Designing a minibinder against an HTH-type transcriptional regulator

The target was an HTH-type transcriptional regulator from Enterobacteriaceae.

Target sequence, possibly a single domain of the protein: MNMMISYQELVRTFLSRLFRQETGKSPAKAIEGLRLEAARLMIEQSHLSLDSIARESGFRDGRHMREVFIRGYGIPPQSLRSGR

Starting binder sequence: MSEEERETREIKRRYRALALAILDFIDQGRPDTKEGQARRIEAFRRAVEREKEALAQEPQKETKAYKNAAQLVAIAERLLREEEEALRQ

Predicted complex (target, then binder):
């Protein structure tokens, strides 16, 4: 049962290879960037909690989003919300 | 740069973006709620329909770039059908 390859797994393997061949970049890193941009917009445009934004943007949790956000933008996500 | 080179580069940009959207769709997985599942499907469907429309207007349909883009649209459409079926169950 677990030895059957789902269509999604076949597609993931094929497209990951294609993406790397065409761009020279890791698909995982490119997806991370897409998700980071989505998170930034939600932080600026909504009052959703950071945990909610992490889930809606495709991160594992708020901590994971924070790590990626700091690495990508140099500031923590809370900084975009005036925490005044 | 020639017009042909510009057209090929634009098609490649389009199919790279679609490939990444498909990979992101798969990697996100199914949301916990039926409402979330429906929103995910609808957003992806709109993106796929936009790419199908752009591809239909491509003047040269025999190029490798065109065929690669058309294959990605077909893959995306099958993913949508599978997720729509899962939502109904």
């Amino acid at each position: 049962m677990n030895m059957m390859i789902s269509y999604q797994e076949l597609v993931r393997t094929f497209l990951s290879r294609l993406f790397r061949q065409e761009t020279g970049k890791s698909p995982a890193k490119a997806i991370e960037g897409l998700r980071l941009e989505a998170a930034r917009l939600m932080i600026e445009q909504s009052h959703l909690s950071l945990d909610s934004i992490a889930r809606e943007s495709g991160f594992r949790d708020g901590r994971h989003m924070r790590e990626v956000f700091i690495r990508g933008y140099g500031i923590p996500p809370q900084s975009l919300r005036s925490g005044r | 740069m020639s017009e042909e080179e510009r057209e090929t580069r634009e098609i490649k940009r389009r199919y790279r973006a679609l490939a990444l959207a498909i990979l992101d769709f798969i990697d996100q997985g199914r949301p916990d709620t039926k409402e979330g599942q429906a929103r995910r499907i609808e957003a992806f469907r709109r993106a796929v329909e936009r790419e199908k429309e752009a591809l239909a207007q491509e003047p040269q349909k025999e190029t490798k770039a065109y065929k690669n883009a058309a294959q990605l649209v077909a893959i995306a459409e099958r993913l949508l059908r599978e997720e729509e079926e899962a939502l109904r169950q």

All structures and binding effects described here were inferred by computation, and none was measured.

The first design changed D24K in the binder's first helix, and predicted binding was weaker. The aspartate had rested against target I31 and formed a salt bridge with target R35. With lysine there, the binder could not be placed reliably, probably because a positive side chain now faced a positive arginine. The starting design remained the running best.

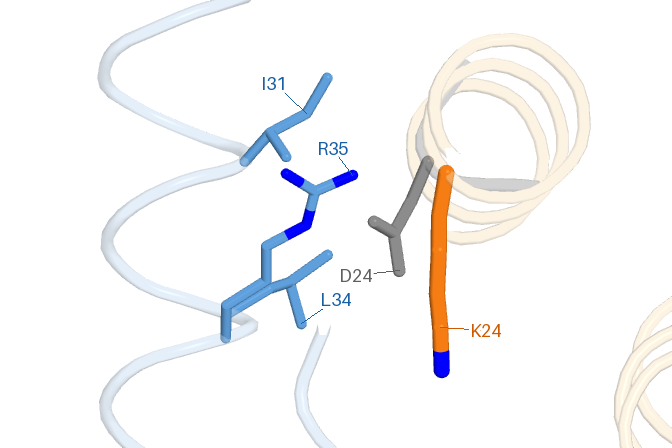
D24K overlaid on the earlier pose, with the old side chain in gray, the new one in orange, and target I31, L34 and R35 in blue. In every panel, a dashed line is a polar contact in that particular model; the text follows the consensus of the predictions, so the two can differ.

Next came A17I and L20A in the first helix with G36R in the second, a combination expected to enhance affinity. Binder L20 had contacted target F19, A30, I31 and L34, and the smaller alanine kept A30 and L34. Binder positions 17 and 36 had lacked steady partners. Now I17 grazed target L34, while R36 sat near the like charge of target R55. Binder D24 also gained packing against target R35. A smaller residue at 20 may have let the helix settle better, though no change was tested alone. This became the running best, and all three changes were carried forward.

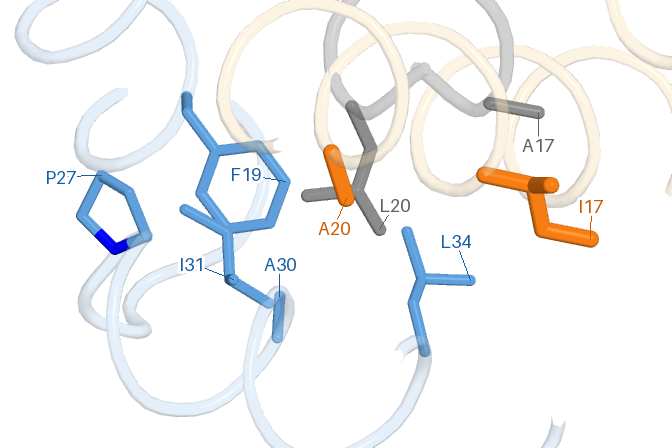
L20A and A17I with target F19, P27, A30, I31 and L34.

Predicted binding was much weaker with D27Q, R36E and E83L, one change in each helix. Binder D27 had made a salt bridge with target R35, and binder E83 a hydrogen bond with target Q8. No dependable complex emerged. Removing the charge at 27 and the polar group at 83 may have outweighed any benefit of placing an acid near target R55.

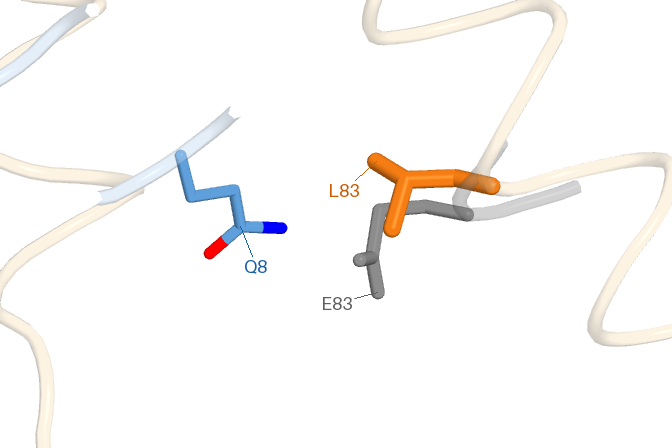
E83L overlaid on the earlier pose, beside target Q8.

A20S, alone in the first helix, was expected to reduce affinity sharply. The alanine had nestled against target A30 and L34, whereas the serine design found no convincing position. Serine adds only a hydroxyl, but burying that group without a hydrogen-bond partner is costly, which may explain its poor fit to this nonpolar patch.

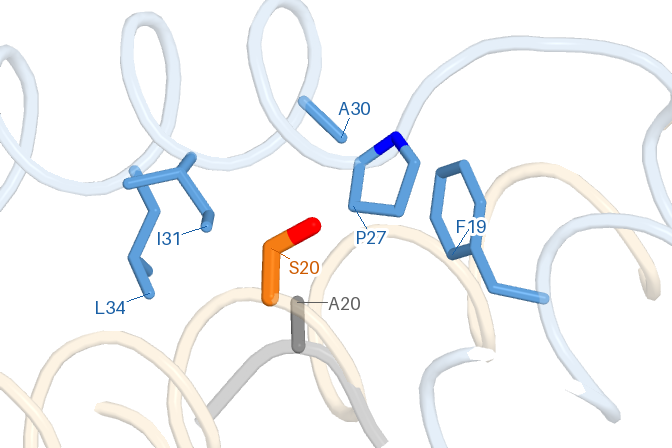
A20S with target F19, P27, A30, I31 and L34.

A design combining A20D and Q28E in the first helix with A76G in the third had far weaker predicted binding. Binder A20 had touched target A30 and L34, binder Q28 had lain against target G58, and binder A76 had no steady partner. The new arrangement was uncertain. Given the serine result, a charge at position 20 was a plausible cause, but the changes could not be separated.

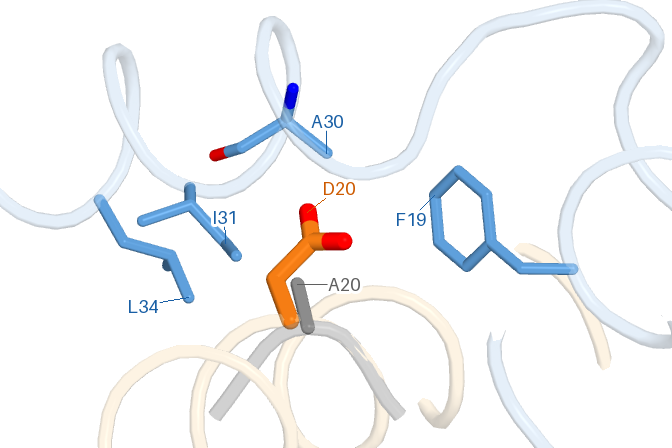
A20D overlaid on the earlier pose, with target F19, A30, I31 and L34.

L23V and D24Y in the first helix, together with R39N in the second, were expected to reduce affinity greatly. Binder L23 had fitted against target R12, L15 and P27, while binder D24 and R39 had formed salt bridges with target R35 and E56, respectively. The design had no reliable placement. Valine has less reach than leucine, and neither tyrosine nor asparagine is charged, so both packing and charge pairing probably suffered.

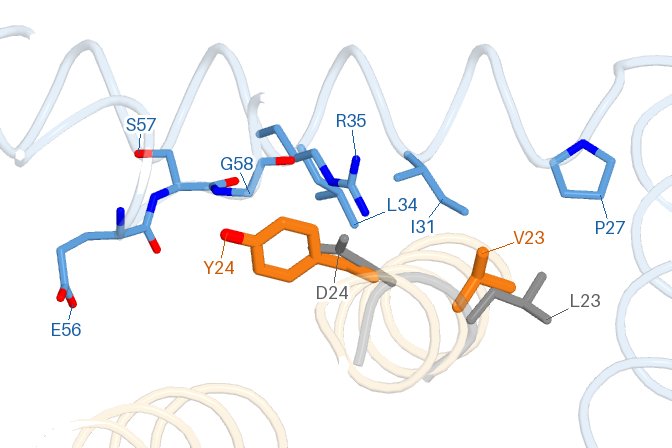
L23V and D24Y overlaid on the earlier pose, with target residues including P27, I31, R35 and E56.

With Y15V, R36H and R78Y, one per helix, predicted binding was about the same. Binder V15 only brushed target L18, where tyrosine had packed. Binder H36 lightly met target E56 in place of arginine's approach to target R55, and binder Y78 kept the contact with target Y7. Elsewhere, binder Q71 and I75 gained packing with target F14, but binder A20 lost target L34, and binder L79 and E83 lost target Q8. Gains and losses may have cancelled, and the changes were not kept.

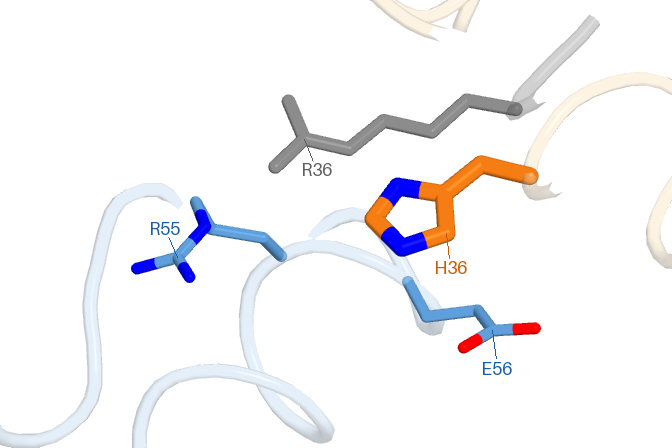
R36H with target R55 and E56.

Another design spanning the three helices, R16D, R39K and R78L, gave much weaker predicted binding. In the running best, these arginines had respectively leaned on target T23, paired with target E56 and lain against target Y7. Their replacements' contacts could not be established. One possibility is that aspartate at 16 was repelled by target E22, next to T23, while lysine at 39 kept the charge but lost arginine's geometry.

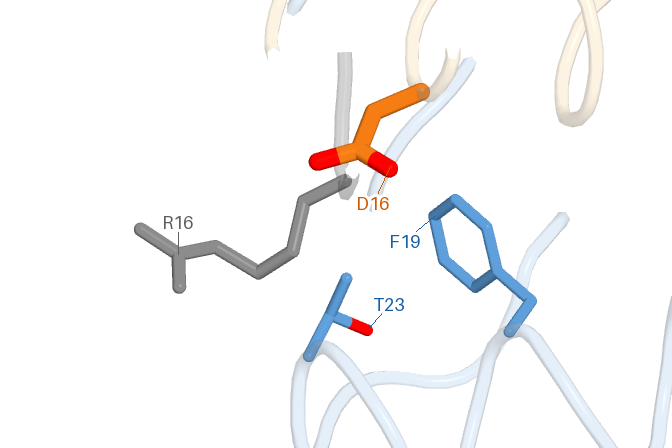
R16D with target F19 and T23.

A large drop in affinity was predicted for A21F, R39H and I75L, in the first, second and third helices. Binder A21 had skimmed target L34, binder R39 had bridged to target E56, and binder I75 had contacted target V11. The modelled complex was unreliable. Histidine, being mostly neutral, would be a poor salt-bridge partner, although the bulky phenylalanine or the differently branched leucine could also have contributed.

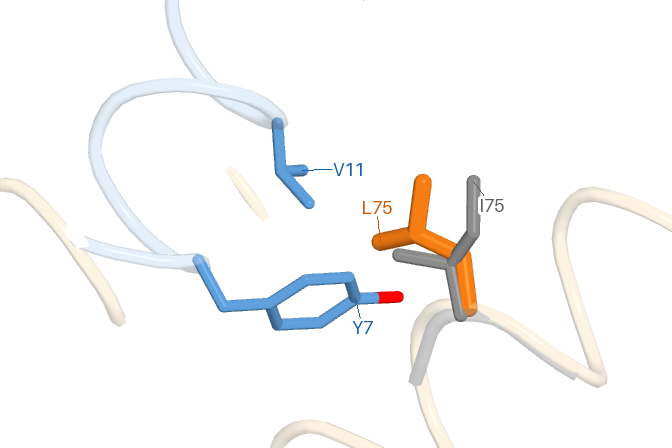
I75L overlaid on the earlier pose, with target Y7 and V11.

A19S in the first helix came with I75R and E82W in the third, and predicted binding was far weaker. Binder A19 had lightly touched target L15 and F19, binder I75 had sat against target V11, and binder E82 had just reached target Y7. No clear binding arrangement remained. Putting a hydroxyl and a charge against nonpolar target residues may have been the problem.

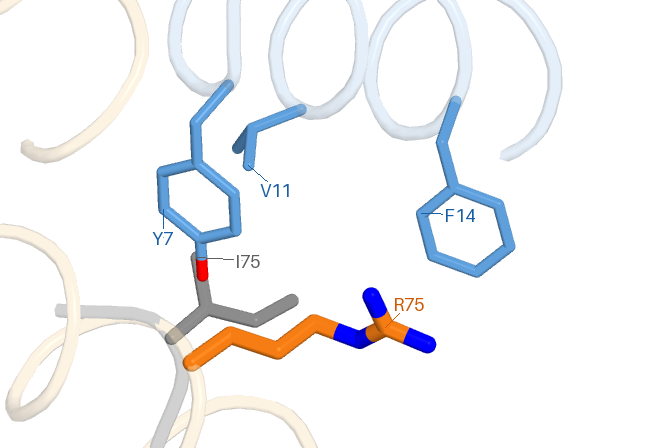
I75R with target Y7, V11 and F14.

The single change Q71I, in the third helix, was expected to reduce affinity. Glutamine had made glancing contact with target F14, and isoleucine made no lasting contact at all. So small a loss did not fully explain the result, but a more hydrophobic residue near an aromatic ring did not guarantee better packing.

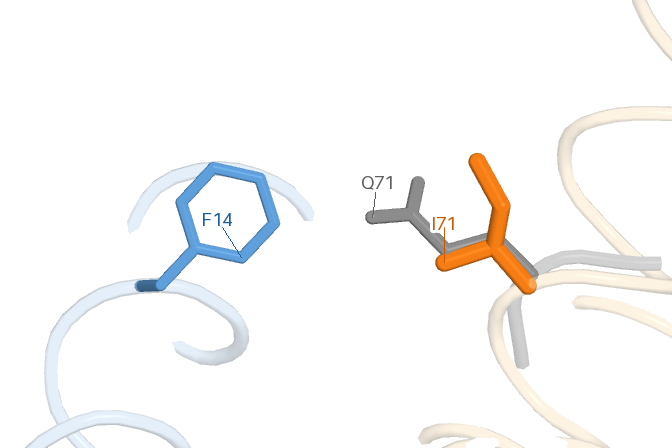
Q71I beside target F14.

Predicted binding fell steeply with A19Y and D24Y in the first helix and E83I in the third. Binder A19 had been close to target L15 and F19, where tyrosine may have been too large. The other changes removed the groups that had formed a salt bridge with target R35 and a hydrogen bond with target Q8. Without a trustworthy structure, the cause stayed unresolved.

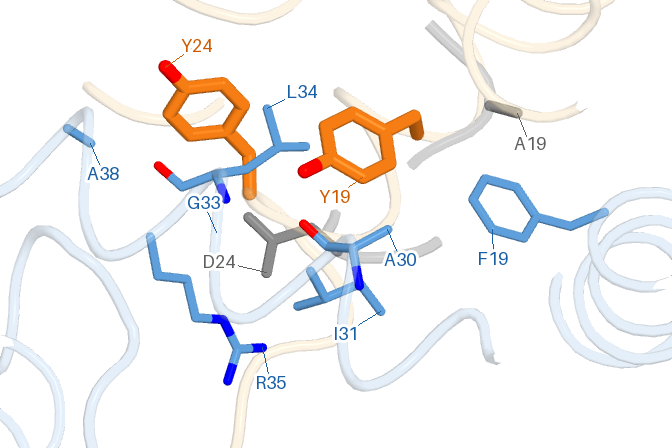
A19Y and D24Y overlaid on the earlier pose, with target residues including F19, I31, L34 and R35.

K61R, in a binder loop, left expected affinity essentially unchanged. Neither residue held a steady contact with the target, and the change preserved the positive charge. Binder Y15 gained a hydrogen bond to target E22 and binder Q71 packed against target F14, but these brought no clear advantage, and the change was not retained.

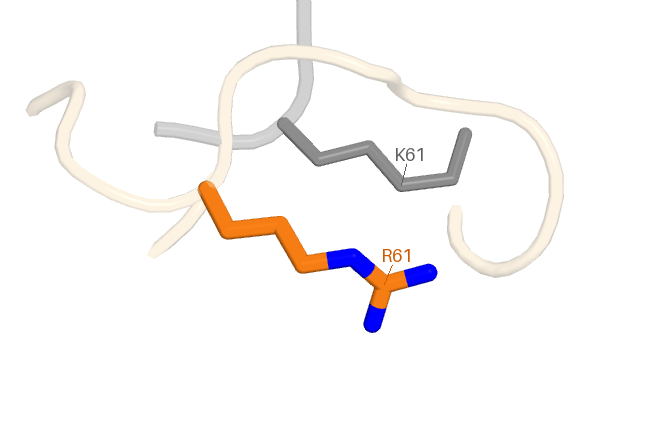
K61R, with no target residue near enough to be drawn.

Three changes in the first helix, I22S, L23V and I26M, made predicted binding much weaker. Binder I22 and L23 had both covered target L15, with L23 also reaching target R12 and P27, and binder I26 had met target Q8, V11 and R12. The new design could not be positioned with confidence. Shortening two hydrophobic side chains and reshaping a third probably disrupted this closely fitted patch.

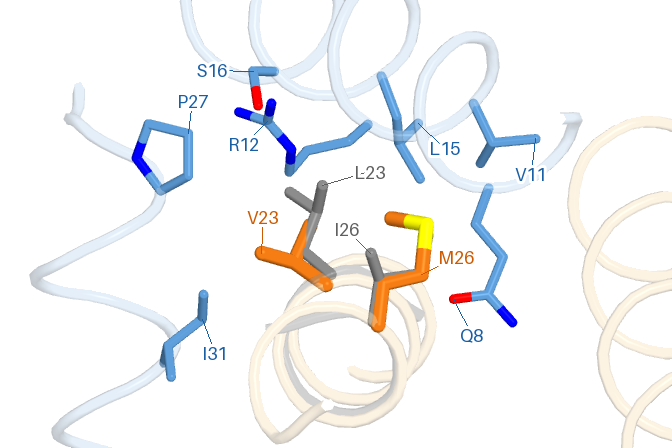
L23V and I26M overlaid on the earlier pose, with target residues including Q8, V11, R12, L15 and P27.

R16I, A20F and D27E, also in the first helix, were expected to reduce affinity by a wide margin. Binder R16 had contacted target T23, binder A20 had faced target A30 and L34, and binder D27 had paired with target R35. No credible complex was found. Phenylalanine may have crowded a site that suited alanine, though the other changes could have shared responsibility.

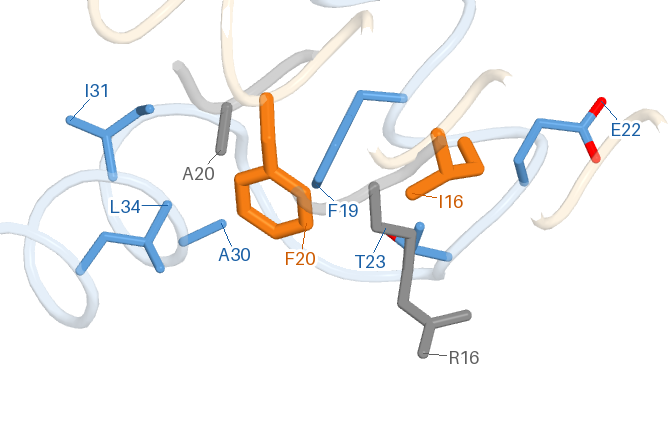
A20F and R16I with target F19, E22, T23, A30, I31 and L34.

A76G was then made alone in the third helix, and predicted binding was much stronger. Neither alanine nor glycine steadily touched the target, but contacts shifted elsewhere. Target E22 gained packing from binder K12, a hydrogen bond from binder Y15 and a salt bridge from binder R16. Meanwhile, binder L72 lost target L15, and binder L79 and E83 lost target Q8. Removing a methyl group may have let the helices settle differently, although the contacts did not show how. The result also suggested that A20D, Q28E or both had undermined the earlier design containing A76G. This became the running best.

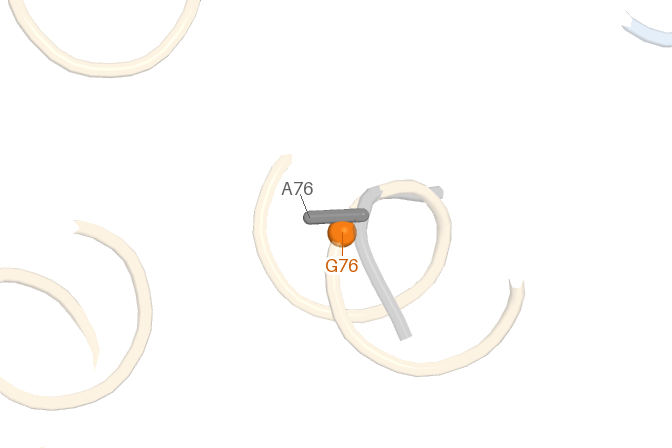
A76G, with no target residue near enough to be drawn.

The best design overall carried A17I, L20A, G36R and A76G. Its predicted binding was far stronger than that of the starting design, and its interface was modelled with confidence.

Final binder sequence: MSEEERETREIKRRYRILAAAILDFIDQGRPDTKERQARRIEAFRRAVEREKEALAQEPQKETKAYKNAAQLVAIGERLLREEEEALRQ

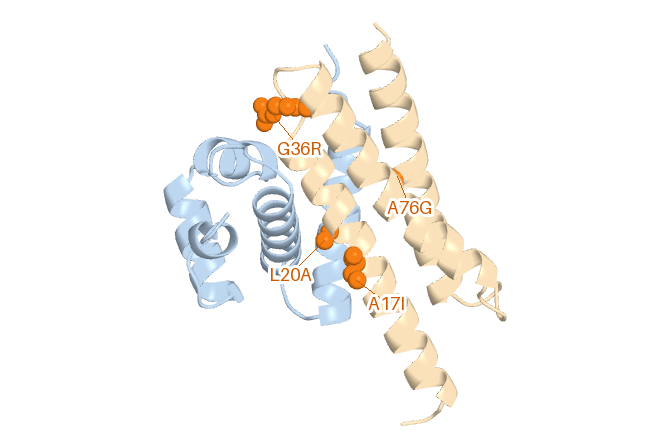
The final complex, with the target in pale blue, the binder in pale orange, and side chains that differ from the start as orange spheres.

Against this target, the predictions favored a first helix with a closely fitted nonpolar face. Binder I22, L23 and I26 supplied branched hydrophobic side chains for the surface around target V11, L15, P27 and I31. Small alanines at binder 19 and 20 met target L15, F19, A30 and L34. From the third helix, binder I75, R78 and L79 covered target Y7, while glutamine was preferred to isoleucine at binder 71, beside target F14. Glycine was favored at binder 76 despite making no steady contact itself.

Around that core, the predictions favored complementary charges: binder R16 and R39 for target E22 and E56, and binder D24 for target R35. Binder D27 paired with target R12 in the final complex, having earlier paired with R35. The clearest things to avoid, each shown by a single change, were a polar serine at binder 20, a positive charge at 24 and isoleucine at 71. Combined changes also argued, less directly, against aromatic bulk at binder 19 to 21, polar replacements at 22 or 75, and giving up the salt bridges around the nonpolar core.